# A nanobody against an archaeal SDO1/SBDS protein

The target was an archaeal protein containing the C-terminal domain of the ribosome maturation protein SDO1/SBDS, and the sequence used may represent just one domain of it.

Target sequence: MIPLSFEPIRIAFRIPAEAYGGAGKLLRKYMDKEEWLSNGDWACIIECPPGYASSLIGKVNGITNKAEIKEL

The binder was a nanobody of 121 residues, numbered here sequentially and not by an antibody scheme.

Starting sequence: QVQLVESGGGLVQAGGSLRLSCAASGFTVSTASFRWYRQAPGKEREWVAAINGGGGITYYADSVKGRFTISRDNAKNTVYLQMNSLKPEDTAVYYCNVILLYTFDNIERYWGQGTQVTVSA

Computed backbone of the complex, before any changes:
Amino acid sequence: MIPLSFEPIRIAFRIPAEAYGGAGKLLRKYMDKEEWLSNGDWACIIECPPGYASSLIGKVNGITNKAEIKEL
Amino acid sequence: QVQLVESGGGLVQAGGSLRLSCAASGFTVSTASFRWYRQAPGKEREWVAAINGGGGITYYADSVKGRFTISRDNAKNTVYLQMNSLKPEDTAVYYCNVILLYTFDNIERYWGQGTQVTVSA
């Protein structure tokens, strides 16, 4: 059970194209914005409760070791 | 140009209800993440509620959970805060906020001017 009382945080991801299928499926319900970059990478910003952040980041890192991840 | 205009504030007795509106222009509301904040005199601005752009997931501060509801009407480019069971401690200026993504490294935050809510005992 994730506490809903804390202000959600924003996390930016840059994901290589080959990992988009897995990462996109994982992140879509939290997604605020997304775009395809000129180099073919997929970028998005998600919003989630702070308690979810490490789990989501860990799952992305399990899909690819090439993601760039930035807490905003 | 991005604009947020809050309305619907006013004076209400404790136990009453108000619905705040945040009319948005200059961007697409249906995919944007909105938040409501409030600031009482002499206090720090505090977060109240959020609605994300992707799935419509909503979040609430403990102090308002069960009493306030954030929603949006994409046809009207408007976000609402329905406030029920109001208490004197809900007295504050309420602000609408949006965050827009331009690029991976460039986001911008926009604020409305606020609307005053006063809850009398």
């Amino acid at each position: 059970m994730i506490p809903l009382s804390f202000e959600p945080i924003r996390i930016a991801f840059r994901i290589p194209a080959e990992a988009y299928g897995g990462a996109g499926k994982l992140l879509r319900k939290y997604m605020d914005k997304e775009e395809w970059l000129s180099n073919g990478d997929w970028a998005c910003i998600i919003e989630c409760p702070p308690g979810y952040a490490s789990s989501l980041i860990g799952k992305v890192n399990g899909i690819t070791n090439k993601a760039e991840i930035k807490e905003l | 140009q991005v604009q947020l205009v809050e309305s619907g504030g006013g004076l209400v007795q404790a136990g009453g209800s108000l619905r705040l509106s945040c009319a948005a222009s200059g961007f697409t509301v249906s995919t944007a993440s909105f938040r409501w904040y409030r600031q009482a005199p002499g206090k720090e601005r505090e977060w109240v509620a959020a609605i994300n752009g992707g799935g419509g997931i909503t979040y609430y501060a403990d102090s308002v959970k069960g009493r306030f509801t954030i929603s949006r009407d994409n046809a009207k480019n408007t976000v609402y805060l329905q406030m029920n069971s109001l208490k004197p401690e809900d007295t504050a200026v309420y602000y609408c906020n949006v965050i827009l993504l331009y690029t991976f490294d460039n986001i911008e935050r926009y604020w409305g001017q606020g609307t005053q809510v006063t809850v009398s005992a």

The site lay mostly on the target's strands. It mixed acidic residues (Glu7, Asp32, Glu47), basic ones (Arg10, Lys33, Lys70) and nonpolar ones (Pro8, Ala12, Ile45, Leu72). All structures and binding effects described here came from computation, and none is an experimental observation. Each candidate was built on the running best and compared with it.

## CDR1 and CDR3 on the target's strands

The first candidate, S33R, was predicted to impair binding. In CDR1, Ser33 had hydrogen-bonded to target Arg10 and Glu47 and rested against Asp32. With arginine, the complex could not be modelled reliably. A long, positive side chain may have fitted poorly in a small space beside the target's own arginine.

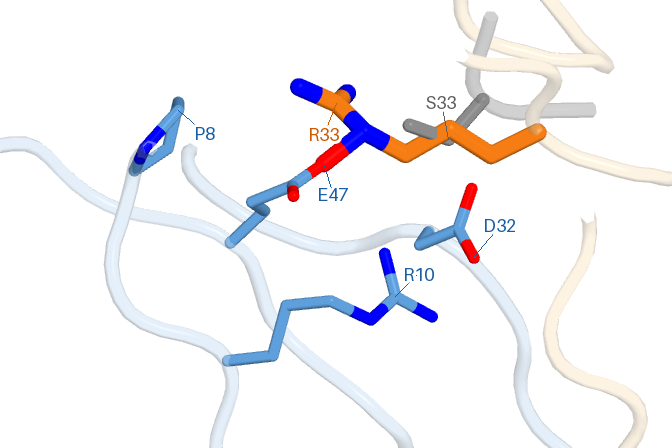
S33R near target Pro8, Arg10, Asp32 and Glu47, with the old side chain in gray, the new one in orange and target residues in blue. Dashes in these pictures mark polar contacts in a single prediction; the discussion ignores those that don't recur across predictions.

Predicted binding was reduced by L100E + F104V, both in CDR3. Leu100 had only grazed target Lys33, whereas the Phe104 ring had spread across target Ala12, Phe13, Arg14, Ala43, Glu68 and Lys70. No dependable binding arrangement emerged. Valine would cover much less surface, making the lost ring a plausible cause, although the two swaps were not separated.

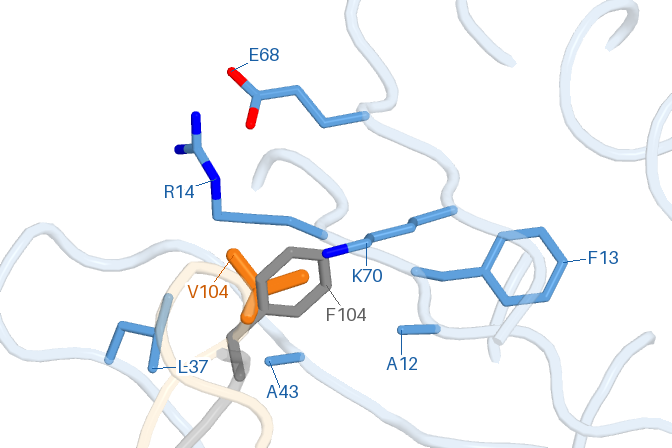
F104V among target Ala12, Phe13, Arg14, Leu37, Ala43, Glu68 and Lys70.

R35Y was predicted to be deleterious. Arg35 of CDR1 had formed salt bridges with target Glu7 and Glu47 and a hydrogen bond to the Pro8 backbone, despite lying near the like-charged Arg10. The tyrosine variant's placement was uncertain, probably because a neutral ring could not replace the charge between the glutamates. The starting design remained the running best.

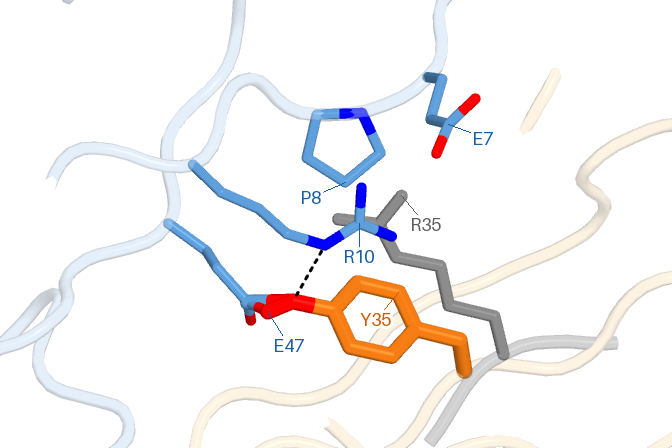
R35Y beside target Glu7, Pro8, Arg10 and Glu47.

## CDR2 and the region around target Asp32

T31G + N52K was predicted to improve binding and became the running best. In CDR2, Asn52 had only skimmed the target, but lysine reached far enough to form a salt bridge with Asp32 and hydrogen bonds to the backbones of Tyr30 and Glu47. Gly31 gave up the threonine's faint contact with target Asp32, and binder Ser33 lost its hold on the same residue. The lysine looked the likelier contributor, though this pair alone could not establish that.

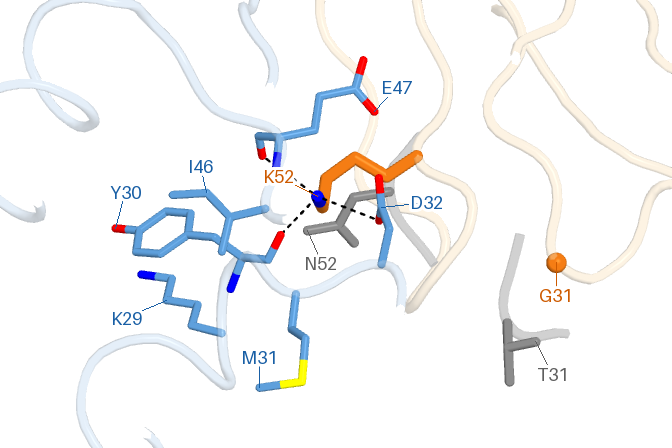
N52K and T31G near target Lys29, Tyr30, Met31, Asp32 and Glu47.

For G53R + D105E + I107R + R109I, predicted affinity was lower. Arg53 gained contact with target Asp32, including a hydrogen bond to its backbone. In CDR3, Glu105 kept the aspartate's unfavorable proximity to target Glu68, Arg107 lay against target Leu72 as isoleucine had, and Ile109 lost a marginal contact there. Placing a charge against leucine may have been costly, but no single swap could be blamed.

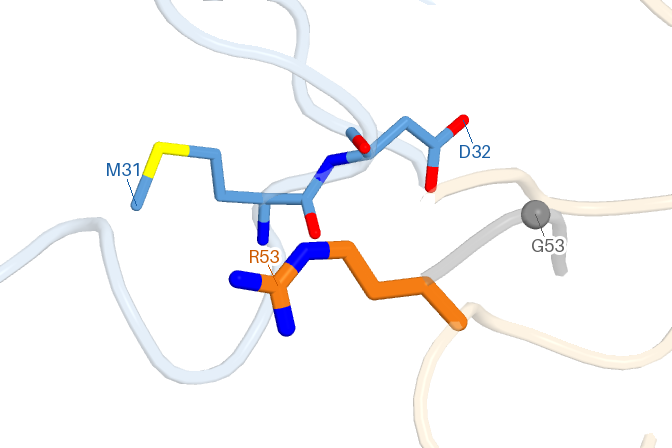
G53R beside target Met31 and Asp32.

With G54R, predicted affinity was higher, and the swap joined the running best. Gly54 had made no consistent contact, while arginine lay against target Asp32. The added surface and a positive charge near an acidic residue may have helped, although no salt bridge appeared. A framework hydrogen bond from Lys65 to target Ser5 was lost.

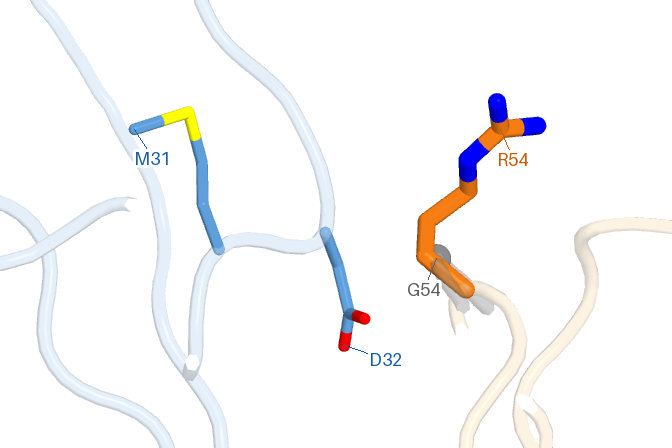
G54R beside target Met31 and Asp32.

## The loops around target Lys33

T103G was predicted to be damaging. Thr103 of CDR3 had brushed target Lys33 and Glu35, and glycine kept only the slight contact with Lys33. Next door, the backbone of binder Phe104 lost its hydrogen bond to target Glu35. Glycine's flexibility may have loosened the loop in this setting.

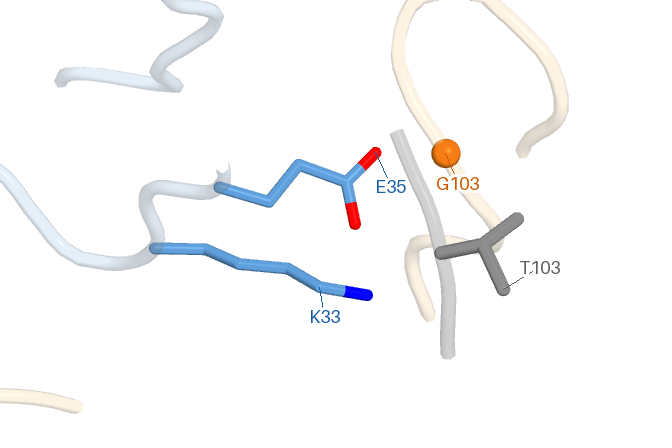
T103G near target Lys33 and Glu35.

Y102G + I107L was predicted to impair binding severely. The direct changes were modest: a light touch on target Lys33 became one on Glu35, and Leu107 still met target Leu72. Elsewhere some contacts formed, but binder Tyr59 left target Pro49, Leu101 left target Lys33, and Phe104 lost its backbone bond to target Glu35. Tyr102 may have supported the shape of CDR3, though its role was not isolated.

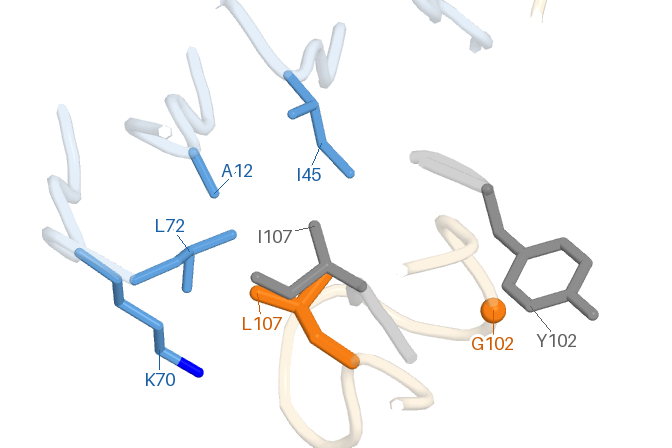
I107L and Y102G with target Ala12, Ile45, Lys70 and Leu72, the old binder laid onto the new pose.

The reversion K52N reduced predicted binding. Asparagine hydrogen-bonded to the target's Met31 backbone, but gave up the lysine's salt bridge with Asp32 and its bonds to Tyr30 and Glu47. A new salt bridge between binder Arg54 and target Glu34 evidently did not compensate. In this background, the reach and charge of lysine appeared useful.

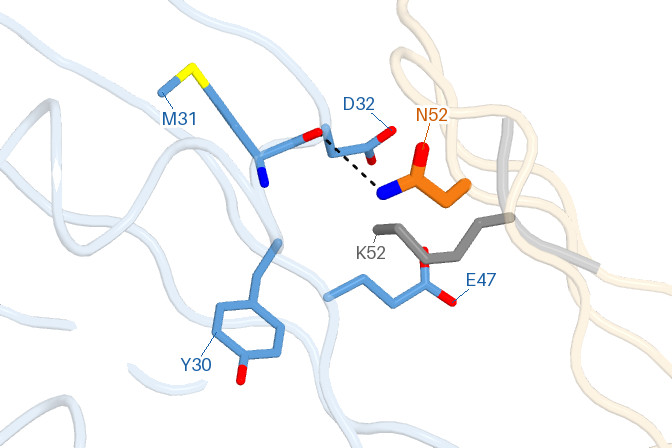
K52N among target Tyr30, Met31, Asp32 and Glu47.

L101V was predicted to be deleterious. Like leucine, valine lay against target Lys33 and Ile45, and its backbone even gained a hydrogen bond to Lys33. Binder Phe104, however, again lost its backbone bond to target Glu35. The shorter, branched side chain may have shifted CDR3, but the contacts gave no clear explanation. The running best still carried T31G, N52K and G54R.

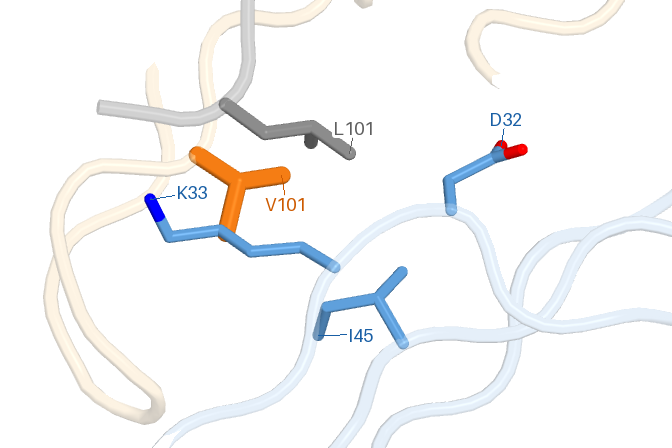
L101V beside target Asp32, Lys33 and Ile45.

## CDR1 and its neighbors across the site

Predicted affinity was far lower with R35E. The swap put a negative charge where arginine had bridged target Glu7 and Glu47, and no trustworthy complex resulted. Repulsion from those glutamates probably outweighed any attraction to target Arg10.

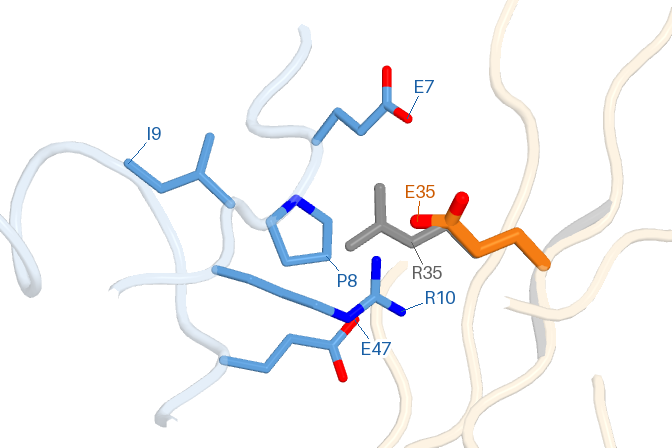
R35E near target Glu7, Pro8, Ile9, Arg10 and Glu47, the variant laid onto the earlier design's pose.

A32W + F34M + K52N + T103G was predicted to be beneficial, and all four swaps entered the running best. Ala32 had made no regular contact, whereas tryptophan lay against target Lys33 and Ile45, a suitable surface of lysine methylenes and nonpolar side chain. Position 34 stayed out of contact, Asn52 surrendered the lysine's bonds, and Gly103 only grazed target Glu35 and Leu37.

K52N and T103G had each been predicted to impair binding alone, so either the other swaps outweighed them or their effects depended on context. Trp32 was the most visible addition, but it was never tested by itself.

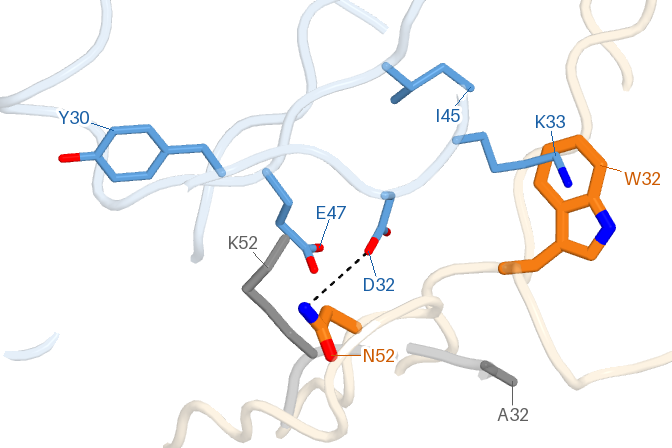
K52N and A32W with target Tyr30, Asp32, Lys33, Ile45 and Glu47.

G31T + W32A + I99V + R109E greatly reduced predicted binding. Returning to alanine removed the ring from target Lys33 and Ile45. Thr31 remained peripheral, Val99 still met target Arg10, and Glu109 lost a faint contact with target Leu72. Binder Phe104 also lost a backbone hydrogen bond to target Lys70. The result fitted an important role for Trp32 without proving it.

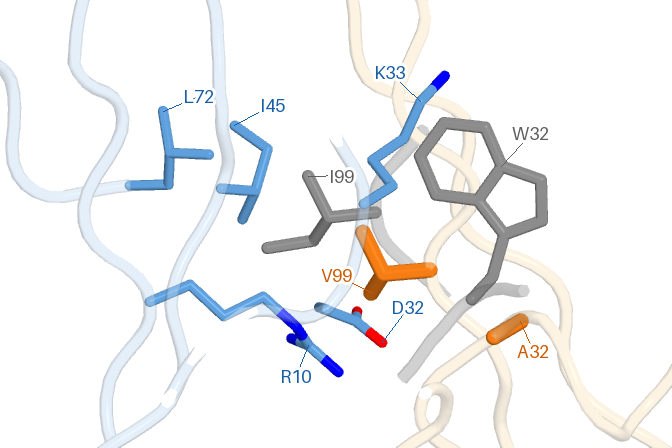
W32A and I99V with target Arg10, Asp32, Lys33, Ile45 and Leu72.

S30V was predicted to be advantageous and was carried into the running best. Neither serine nor valine made lasting contact with the target. Elsewhere, binder Ser33 settled against target Arg10, and Arg54 traded its contact with target Asp32 for a hydrogen bond to the Met31 backbone. The effect was presumably indirect, perhaps through the shape of CDR1.

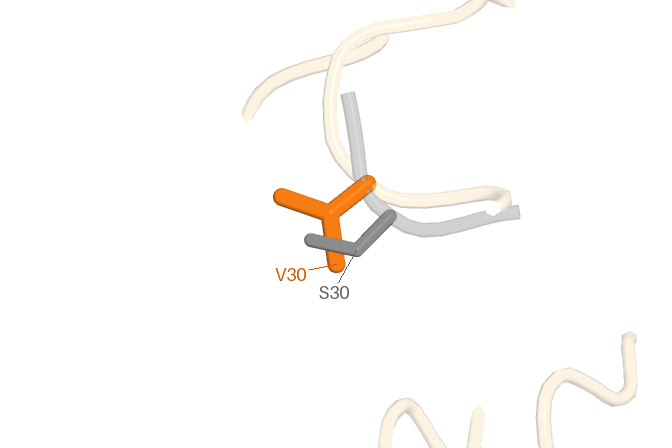
S30V, with no target residue close enough to be drawn.

R35Y, tried on this newer background, was predicted to be highly damaging. Arginine had still been bridging target Glu7 and Glu47 and bonding to the Pro8 backbone, and with tyrosine the binder again could not be placed reliably. The contacts added since the start apparently could not substitute for that network.

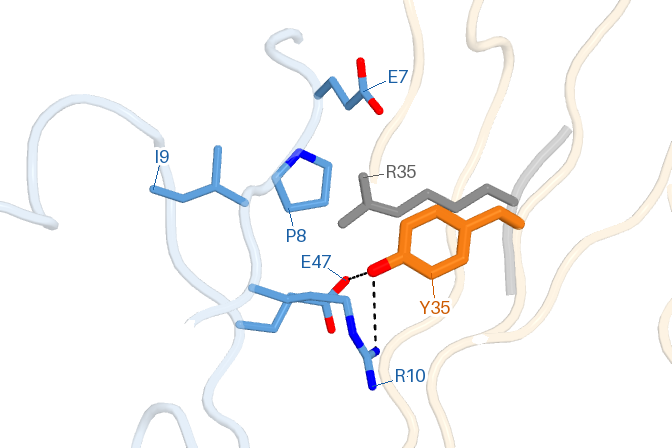
R35Y near target Glu7, Pro8, Ile9, Arg10 and Glu47.

With I99V alone, predicted binding was essentially unchanged, and the running best kept isoleucine. In CDR3, Ile99 had touched target Arg10 and Leu72, while the shorter valine reached only Arg10. That contact with Leu72 thus seemed dispensable, and I99V was unlikely to have driven the earlier large loss in which it took part.

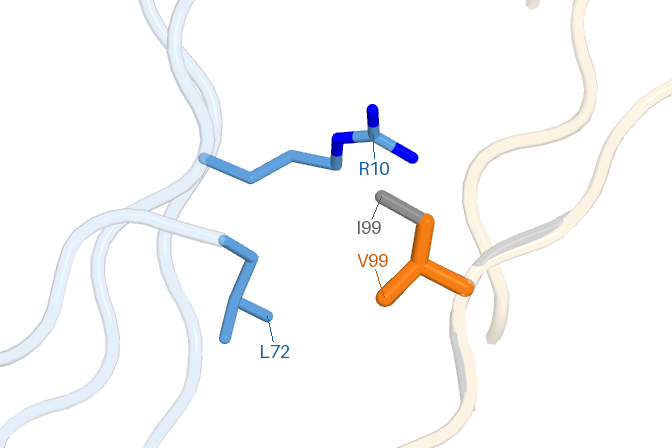
I99V near target Arg10 and Leu72.

R35K + N52L was predicted to impair binding strongly. Lysine retained the salt bridges to target Glu7 and Glu47 and the hydrogen bond to the Pro8 backbone, but lost arginine's close fit against Pro8 and Arg10. Leu52 pressed on target Glu47, where asparagine had made little contact, and binder Tyr59 no longer touched that glutamate. The loss of arginine's broad, flat end, a nonpolar group against a charged residue, or both could have been responsible.

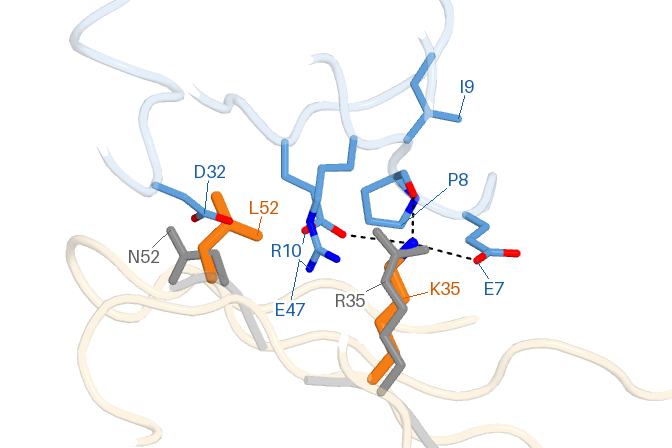
R35K and N52L with target Glu7, Pro8, Ile9, Arg10, Asp32 and Glu47.

## The interface as a whole

The overall best was the candidate that added S30V. It differed from the start by S30V + T31G + A32W + F34M + G54R + T103G, with position 52 back at asparagine. Its predicted binding was much improved over the start, and its interface was modelled with confidence.

Final sequence: QVQLVESGGGLVQAGGSLRLSCAASGFTVVGWSMRWYRQAPGKEREWVAAINGRGGITYYADSVKGRFTISRDNAKNTVYLQMNSLKPEDTAVYYCNVILLYGFDNIERYWGQGTQVTVSA

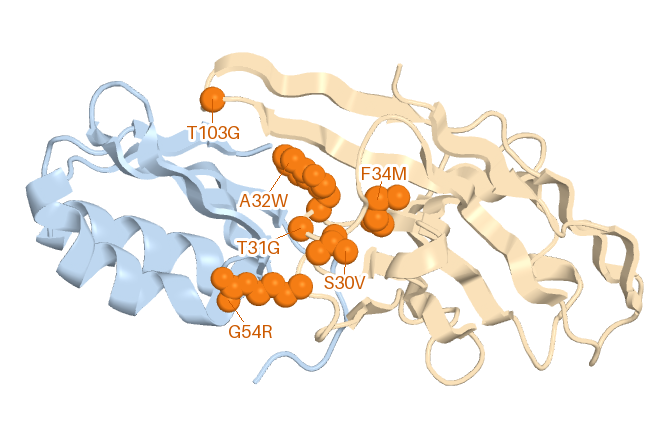
The final complex, with the target in pale blue, the binder in pale orange and side chains that differ from the start as orange spheres.

The predictions favored, most clearly, arginine at binder position 35, between target Glu7 and Glu47, with a small polar serine at 33. Around these, framework Tyr37 and Trp47 and CDR2 Tyr59 covered the region of target Glu7 and Pro8, though they were never varied. Designs with large hydrophobic side chains on the strands also fared well: Trp32 and Leu101 at target Ile45, and Phe104 between target Ala12 and Lys70. Of these, only Leu101 was tested alone. Near target Met31 and Asp32, the predictions favored arginine at 54, while lysine at 52 helped in one background but was absent from the best design. Position 30 preferred valine to serine, and 99 accepted isoleucine or valine.

The predictions argued against a neutral ring or negative charge at 35, arginine at 33 and a shorter side chain at 101. They also counseled caution over removing the rings at 32, 102 and 104, or introducing Gly103 without its accompanying swaps.